Antibody Fv variants against a Porphyromonas winged helix protein

The binder, an antibody Fv, covered a largely helical surface of the target, together with neighbouring loop and strand residues. The target was a winged helix DNA-binding domain-containing protein from Porphyromonas, and the sequence used may be just one domain of it. All structures and effects on binding here came from a prediction model, so they are presumably reasonable estimates, but none was measured.

Target sequence: MLEPLNPLFMSELRLAIMSILIAVEEADFLYIKEQTGATAGNISVQLDKLSSAGYIEIEKGFSGKRTRTTCRVTEEGSRAFQAHFEVLKTYFDTGSK

Starting design: VH: QVQLQESGAEVMKPGASVKISCKATGYTLTEYIMEWMKQRPGGGLEYIGEIDLSDGEAYYNEKFKGKATFTADTSSNTAYMQLSSLTSEDSAVYYCARHLLFGTYWGQGTTLTVSS VL: DIELTQSPATLSVTPGDSVSLSCRASQSVFDDLHWYQQKSHEPPRLLIKYADELMSGIPSRFSGSGSGTDFTLSINSVETEDFGMYFCGQSYGGPWTFGGGTKLEIK

Folding the sequences together gives this model.
């Protein structure tokens, strides 16, 4: 029986954000915006959701006169993403080449 | 203490343009994204879009492209929304907000009435 | 766009009654559904985010439930300050969208 996918990663933008943070371990808001092409408001909302789940840590500070938000994947977030990917693989096995 | 103060109510004729202001106090406007919402009589709420005031980058909901234009004056810590080619369907209360979905800071609303 | 349909449009109750307000989405929004209260001449106020997370400072008589397409805001023992408009809003996909609202009024 197929396991359910993690609902947090069923949002395309949340999946993209986690994929970025898994790859680079830490990124600032501007980098995430550039890589995803999403609006700043939508990124902010999805970062809030991932942080509330314990999957990322958010640090706010300054770079010059501009605010800077830096995000880092947590150990829990990395494990949840890996688990989601393993479940997703089983879905593709039913239709894979 | 953070406050967003919008400009007063407007009565406009069809075809005109109007500029609604949103003055921020208690924080520097360029530190946060400003978002705008429309609320028609009867409670219908619509997200208009947002502007990142650090660089002026704006996003508009497709329904409002060509209708709304966001600007700001950082020296007065004030954001603006201009609505063009007004029709009766533009009659509504317009809000500015810092973090529309989850923020605690909203302007008091600007009532726009468009009538001939 | 994801459409949110709220029901009923108006709910007339006496203080002390317990009530439930419905919000239905045109497609699954998982738990990316939020509830707002709006009193006369005021901007909306966030009550609950992500279907069931009560915001700090909101009385515990408010609660949310549901996932996917069917969501409920419950108020146990309505108080006089609870009368007003209630909206749901979604942040899952497309532009953010909101329901048409439910008016909670005194009977």
């Amino acid at each position: 029986m197929l396991e359910p996918l993690n609902p947090l990663f069923m949002s395309e933008l949340r999946l993209a954000i986690m994929s970025i943070l898994i790859a680079v371990e830490e990124a600032d808001f501007l980098y995430i915006k550039e890589q995803t092409g999403a609006t700043a408001g939508n990124i902010s909302v999805q970062l809030d959701k991932l942080s509330s789940a314990g999957y990322i840590e958010i640090e706010k500070g300054f770079s010059g006169k501009r605010t800077r938000t830096t995000c880092r994947v947590t150990e829990e977030g990395s494990r949840a993403f890996q688990a989601h990917f393993e479940v997703l693989k089983t879905y593709f096995d039913t239709g894979s080449k | 203490q953070v406050q967003l103060q919008e400009s007063g109510a407007e009565v406009m004729k069809p075809g005109a343009s109007v500029k609604i202001s949103c003055k921020a106090t208690g924080y520097t406007l360029t530190e946060y994204i400003m978002e705008w919402m429309k609320q028609r009589p009867g409670g219908g709420l619509e997200y208009i879009g947002e502007i990142d005031l650090s660089d002026g980058e704006a996003y508009y909901n497709e329904k409002f492209k060509g209708k709304a234009t966001f600007t700001a004056d950082t020296s007065s810590n004030t954001a603006y929304m201009q609505l063009s080619s007004l029709t009766s369907e533009d009659s509504a209360v317009y809000y500015c907000a810092r973090h529309l979905l989850f923020g605690t800071y909203w302007g008091q609303g600007t009532t726009l009435t468009v009538s001939s | 766009d994801i459409e949110l349909t709220q029901s009923p449009a108006t709910l007339s109750v006496t203080p002390g009654d317990s009530v439930s307000l419905s919000c239905r989405a045109s497609q699954s929004v998982f738990d990316d559904l939020h509830w707002y209260q709006q009193k006369s001449h005021e901007p909306p106020r966030l009550l609950i985010k992500y279907a069931d997370e009560l915001m700090s400072g909101i009385p515990s008589r408010f609660s949310g439930s549901g996932s996917g397409t069917d969501f409920t805001l419950s108020i146990n023992s309505v108080e006089t300050e609870d009368f007003g408009m209630y909206f749901c809003g979604q942040s899952y996909g497309g532009p953010w969208t909101f329901g048409g609202g439910t008016k909670l009024e005194i009977k």

Binder residues carry H: for the heavy chain or L: for the light chain, and are numbered sequentially along each chain rather than by an antibody scheme. Residues without a prefix belong to the target.

At the start, the heavy chain met K33, the stretch from T39 to D48, and strand residues R66 and T67. The light chain covered P7, M10, S11 and R14, and shared the helix running from A40 to S52. Each variant was made from the baseline, meaning the best design up to that point, and compared with it.

1. L:W96->H, in CDR-L3, lowered predicted affinity. The tryptophan had lain against G41, N42 and V45 on the helix, and the model could not place the histidine variant reliably. A smaller, more polar ring probably covered this patch less well. The starting design remained the baseline.

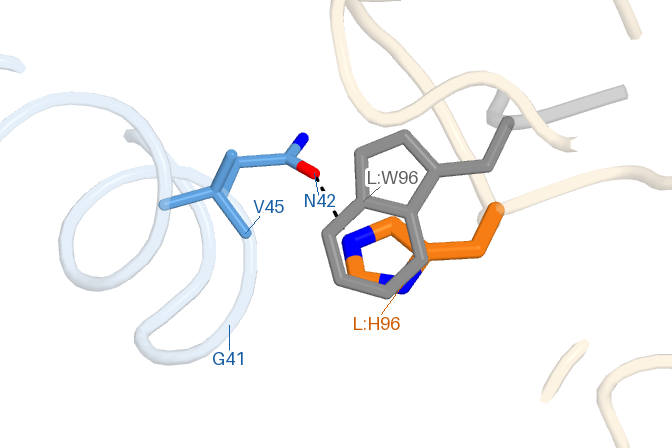
L:W96->H beside G41, N42 and V45, with the old side chain in gray, the new one in orange and target residues in blue. In every panel, a dashed line is a polar contact in that particular model; only those that persist from model to model count as bonds in the text.

2. With H:E31->D in CDR-H1 and H:H99->R in CDR-H3, predicted affinity fell sharply. H:E31 had made a backbone hydrogen bond to T67, while H:H99 only grazed S44. The new binding geometry was uncertain. A long, charged arginine may have been hard to accommodate, but the two effects could not be separated, and the pair was dropped.

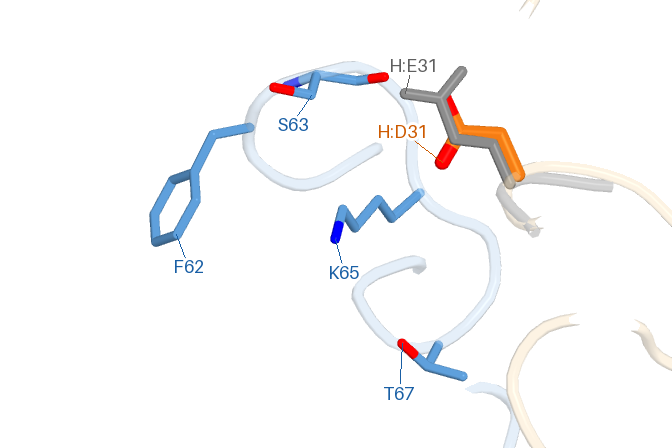
H:E31->D with F62, S63, K65 and T67 of the target.

3. H:E31->D was paired with L:Y92->F in CDR-L3, and predicted affinity rose. H:D31 kept no consistent contact, so the bond to T67 was gone. L:Y92 had hydrogen-bonded to the M10 backbone and rested against S11, whereas the phenylalanine, lacking the hydroxyl, lay against both residues. Nonpolar contact may have suited the methionine better than the hydrogen bond did, although either mutation could have contributed. Both entered the baseline.

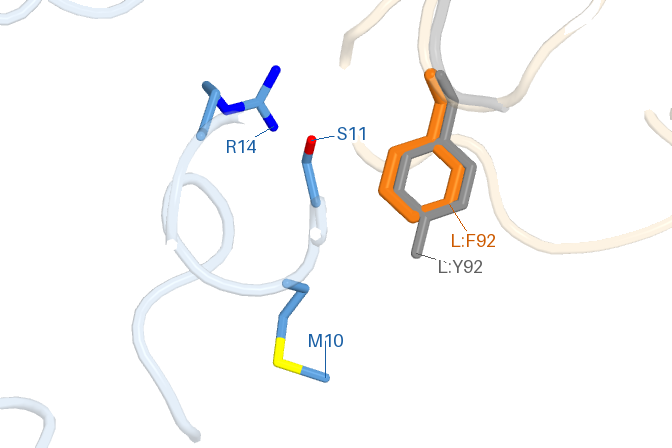
L:Y92->F next to M10, S11 and R14.

4. Combining H:F102->G in CDR-H3 with L:F30->W in CDR-L1 caused a large decrease in predicted affinity. H:F102 had covered V45 and D48, and L:F30 had covered P7 and M10. No dependable complex emerged. Glycine removed a hydrophobic side chain from the helix, and tryptophan may have been too bulky for its site; either could account for the loss. Neither was kept.

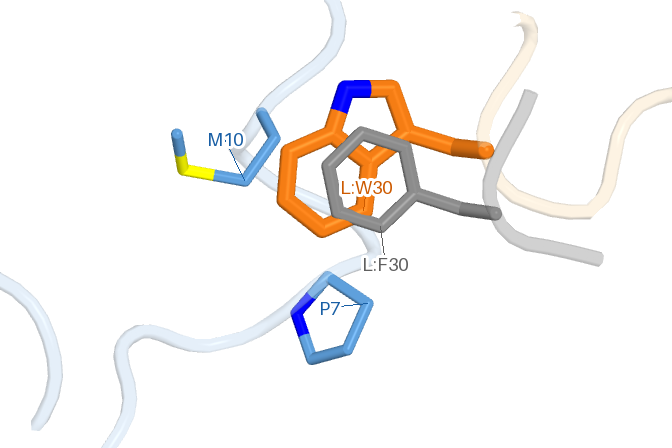
L:F30->W at P7 and M10.

5. H:F102->L left predicted affinity essentially unchanged. Leucine touched V45 and D48 just as phenylalanine had, which suggested that hydrophobic bulk mattered more here than an aromatic ring. The baseline kept phenylalanine.

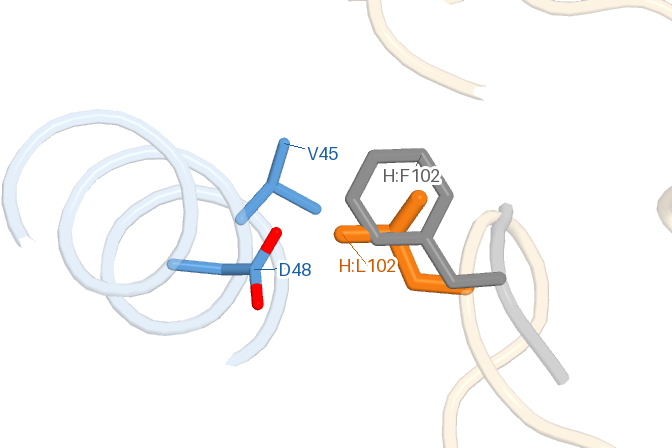
H:F102->L against V45 and D48.

6. Predicted affinity increased with L:F30->Y. The ring still lay on P7 and M10, as suits an aromatic side chain facing proline and methionine. The added hydroxyl found no evident partner, so the contacts did not explain the gain. This variant became the baseline.

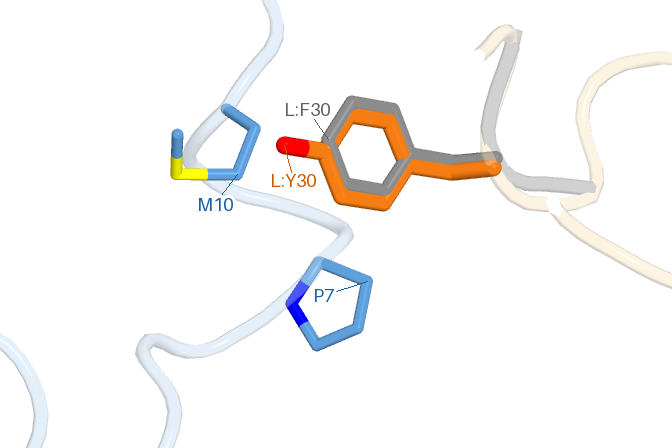
L:F30->Y against P7 and M10.

7. H:Y59->I in CDR-H2 and L:Y50->Q in CDR-L2 together made predicted affinity fall steeply. H:Y59 had leaned on loop residue T39. L:Y50 had hydrogen-bonded to D48 and the K49 backbone while also lying against that lysine. The variant's placement was unreliable. Glutamine can form hydrogen bonds but lacks a ring's broad face, a possible cause that could not be separated from the loss of H:Y59. Both tyrosines stayed.

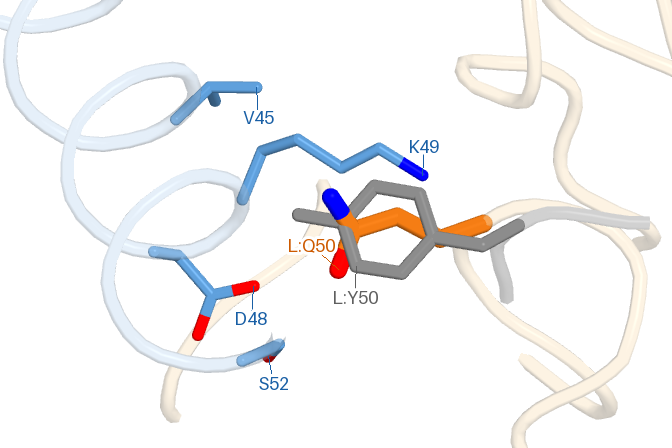
L:Y50->Q near V45, D48, K49 and S52, with the variant laid onto the earlier design's pose.

8. The pair L:Y30->K and L:S91->Q, the latter in CDR-L3, decreased predicted affinity greatly. L:Y30 had covered P7 and M10, and the backbone of L:S91 had hydrogen-bonded to Q46. The model settled on no trustworthy arrangement. Lysine would have brought positive charge to a nonpolar patch near R14, and glutamine may have crowded the space serine occupied. The baseline was retained.

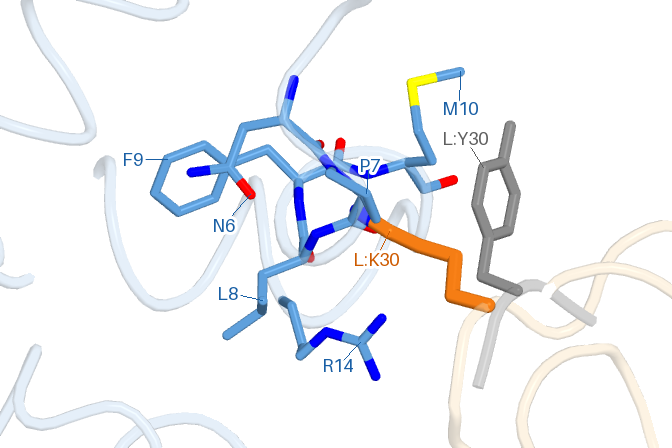
L:Y30->K near N6, P7, L8, F9, M10 and R14, with the variant superimposed on the earlier design's pose.

9. For H:F102->R with L:Y50->H, predicted affinity was far lower. The original rings had covered V45, D48 and K49 between them, and the new contacts could not be established. Arginine might have paired with D48 but was a poor match for V45, and histidine may have been too short to reproduce the tyrosine's hydrogen bonds. The variant was discarded without showing which mattered more.

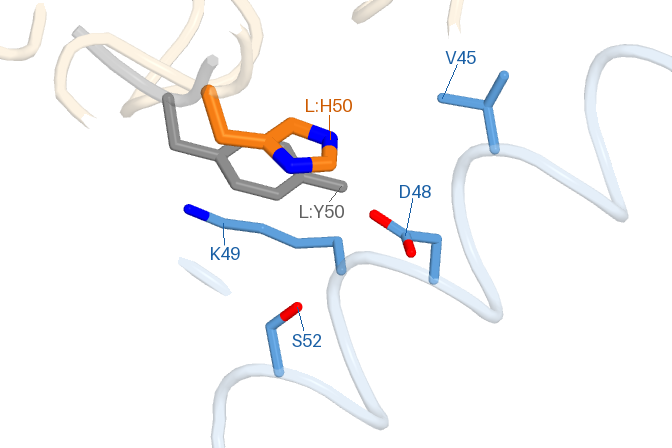
L:Y50->H near V45, D48, K49 and S52, with the variant overlaid on the earlier design's pose.

10. H:E57->D, in CDR-H2, made no appreciable difference to predicted affinity. The shorter acid preserved the salt bridge with K33, perhaps because the flexible lysine could reach either one. Glutamate was retained.

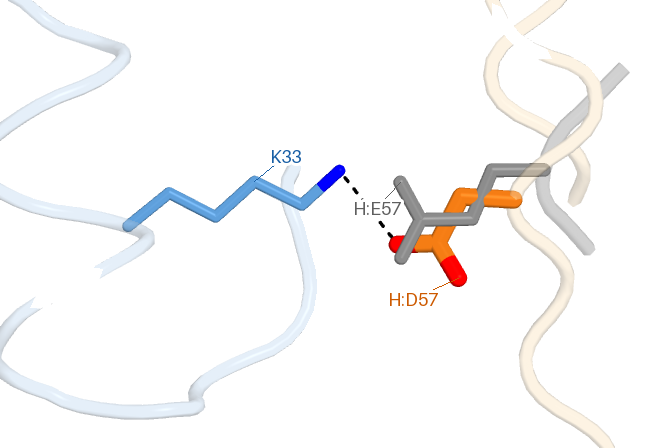
H:E57->D facing K33.

11. Predicted affinity fell a long way with H:S54->D in CDR-H2 and L:W96->S. H:S54 had hydrogen-bonded to R66, and aspartate rested against that arginine and formed a salt bridge. Meanwhile, serine lost the contacts L:W96 had made with G41 and V45. Given variant 1, losing the tryptophan was the likelier cause, and the new salt bridge did not offset it. Neither mutation was adopted.

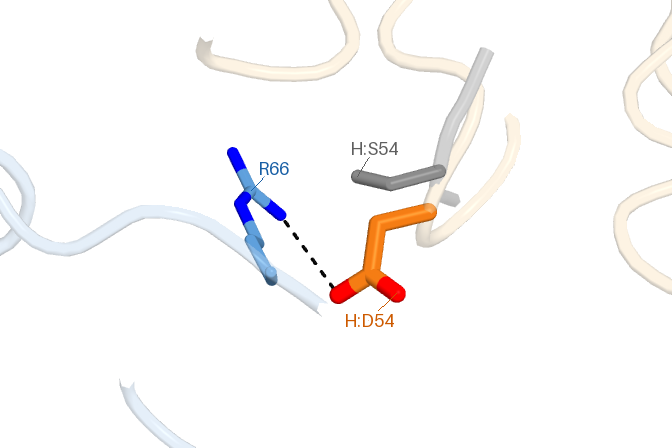
H:S54->D beside R66.

12. H:E57->G with H:A58->T, both in CDR-H2, held predicted affinity about level. Glycine gave up the salt bridge with K33, and H:58 had no lasting target contact as either residue. Elsewhere, H:E50 and H:D52 gained contact with A40, while H:S54 lost its hydrogen bond to R66. The H:E57 bridge appeared dispensable, possibly because H:D52 also served K33. The baseline stood.

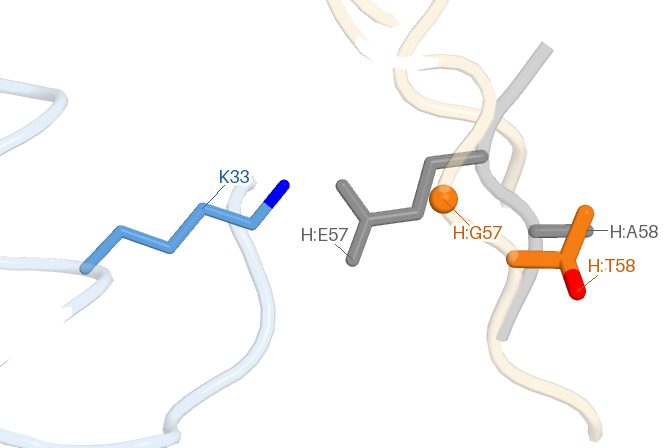
H:E57->G and H:A58->T, with K33 of the target.

13. When H:E57->Q was combined with H:L101->M in CDR-H3, predicted affinity stayed about the same. Glutamine replaced the K33 salt bridge with a hydrogen bond, and methionine took over leucine's contact with V45. Each preserved the broad character of its interaction, polar or hydrophobic, and neither was carried forward.

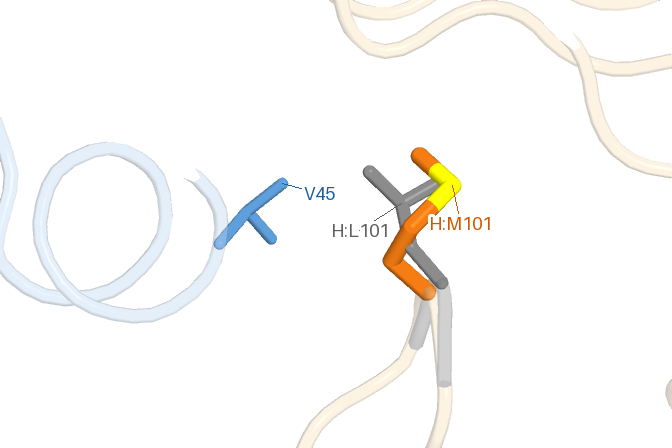
H:L101->M against V45.

14. H:A58->T together with the reversion L:F92->Y decreased predicted affinity sharply. H:T58 again stayed clear of the target. The tyrosine kept contact with M10 and S11 and restored the hydrogen bond to the M10 backbone. H:D31 also gained contact with T67, H:D52 with A40, and the H:S54 backbone bonded to R66, so the contacts did not explain the fall. Since variant 12 had tolerated H:T58, the hydroxyl was the stronger suspect, perhaps being costly to bury. The baseline was unchanged.

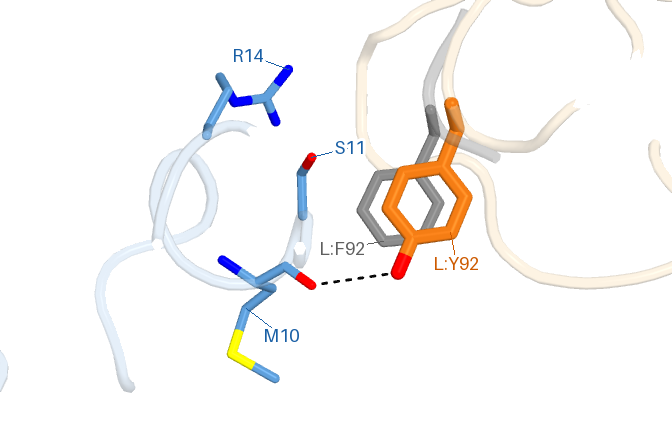
L:F92->Y next to M10, S11 and R14.

15. On its own, L:F92->I produced a large fall in predicted affinity. Isoleucine still touched S11 but no longer reached M10, and the hydrogen bonds from H:S54 to R66 and from L:Y50 to the K49 backbone disappeared. Hydrophobicity alone was apparently not enough, and the ring's reach and flat shape probably mattered. Phenylalanine stayed.

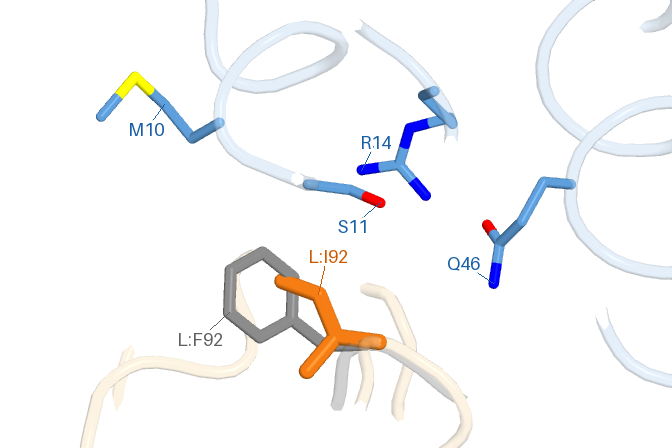
L:F92->I with M10, S11, R14 and Q46.

16. With H:L101->I and L:G94->M, the latter in CDR-L3, predicted affinity rose substantially. Isoleucine maintained leucine's contact with V45. L:G94 had made no stable contact, whereas methionine reached N42. H:D31 gained contact with T67 and H:D52 with A40, while L:W96 lost touch with G41. Extra coverage of the helix by methionine was a plausible cause, though the branched isoleucine may also have fitted better, and neither was tested alone. Both joined the baseline.

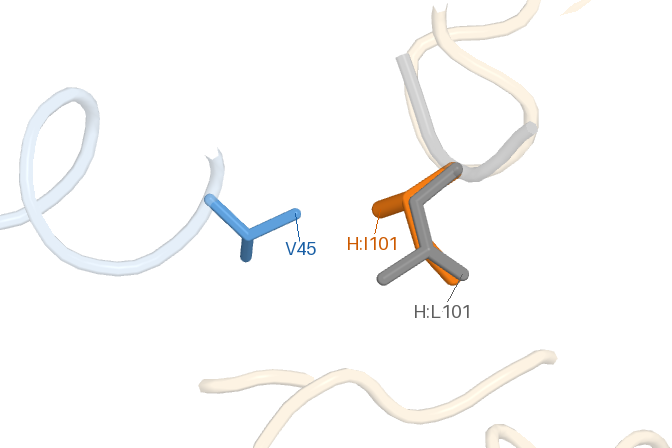
H:L101->I against V45.

17. H:L53->P in CDR-H2 and L:E53->K in CDR-L2 barely moved predicted affinity. Neither position engaged the target steadily before or after, which probably explained why such drastic substitutions were tolerated. H:D52 lost its contact with A40 and H:D55 its salt bridge with K33, at no evident net cost. The pair was not kept.

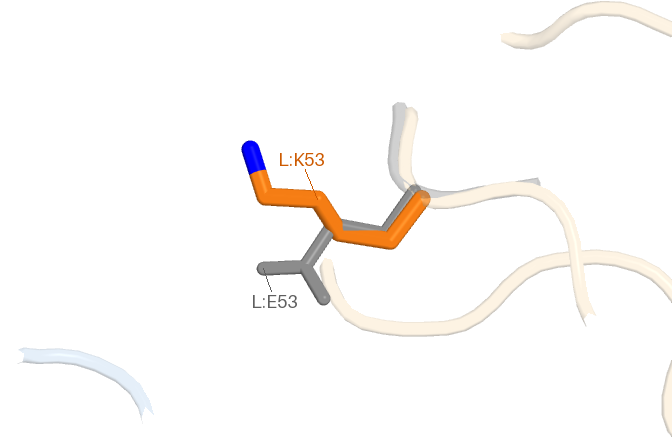
L:E53->K, with no target residue close enough to be drawn.

18. Predicted affinity decreased with L:Y30->S and L:F92->Y. Serine only brushed P7 and left M10, both of which L:Y30 had covered. L:Y92 hydrogen-bonded to the M10 backbone and touched S11 but lost phenylalanine's close fit against M10, and H:D31 lost contact with T67. Thinner cover over P7 and M10 was a reasonable explanation, with either mutation potentially responsible. The baseline held.

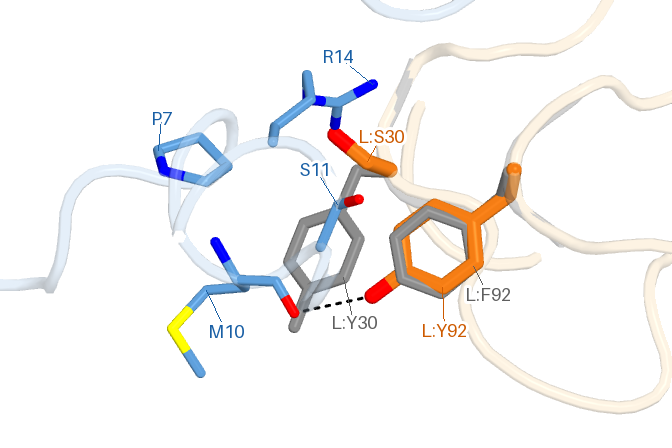
L:F92->Y and L:Y30->S with P7, M10, S11 and R14.

The best design overall was variant 16, carrying H:E31->D, H:L101->I, L:F30->Y, L:Y92->F and L:G94->M. Its predicted affinity was far above that of the start, and its interface was modelled with confidence.

Final design: VH: QVQLQESGAEVMKPGASVKISCKATGYTLTDYIMEWMKQRPGGGLEYIGEIDLSDGEAYYNEKFKGKATFTADTSSNTAYMQLSSLTSEDSAVYYCARHLIFGTYWGQGTTLTVSS VL: DIELTQSPATLSVTPGDSVSLSCRASQSVYDDLHWYQQKSHEPPRLLIKYADELMSGIPSRFSGSGSGTDFTLSINSVETEDFGMYFCGQSFGMPWTFGGGTKLEIK

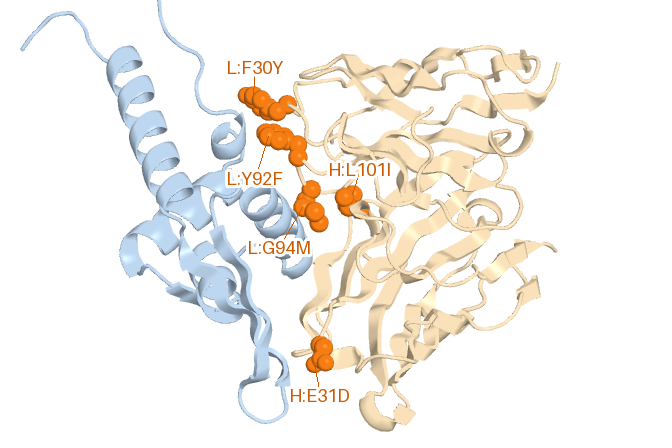
The whole final complex, with the target in pale blue, the binder in pale orange and side chains differing from the start as orange spheres.

The predictions favored aromatic cover over P7, M10 and S11: tyrosine at L:30, and phenylalanine at L:92 rather than isoleucine or, apparently, tyrosine. Around N42, V45 and D48 they favored large hydrophobic side chains: tryptophan at L:96, phenylalanine or leucine at H:102, and methionine at L:94 paired with isoleucine at H:101. L:Y50 seemed worth preserving at D48 and K49, though it was only ever changed alongside another residue.

Polar contacts completed the modelled interface but mostly went untested. L:D31 and L:D32 faced K49 and R14, L:K49 paired with D48, H:E50 bonded to the A40 and G41 backbone, and the L:S91 backbone bonded to Q46. Among the CDR-H2 acids around K33, H:E57 was readily replaced. The predictions argued against swapping the interface rings for small or charged residues, and against counting on an added hydrogen bond or salt bridge to make up for lost nonpolar contact.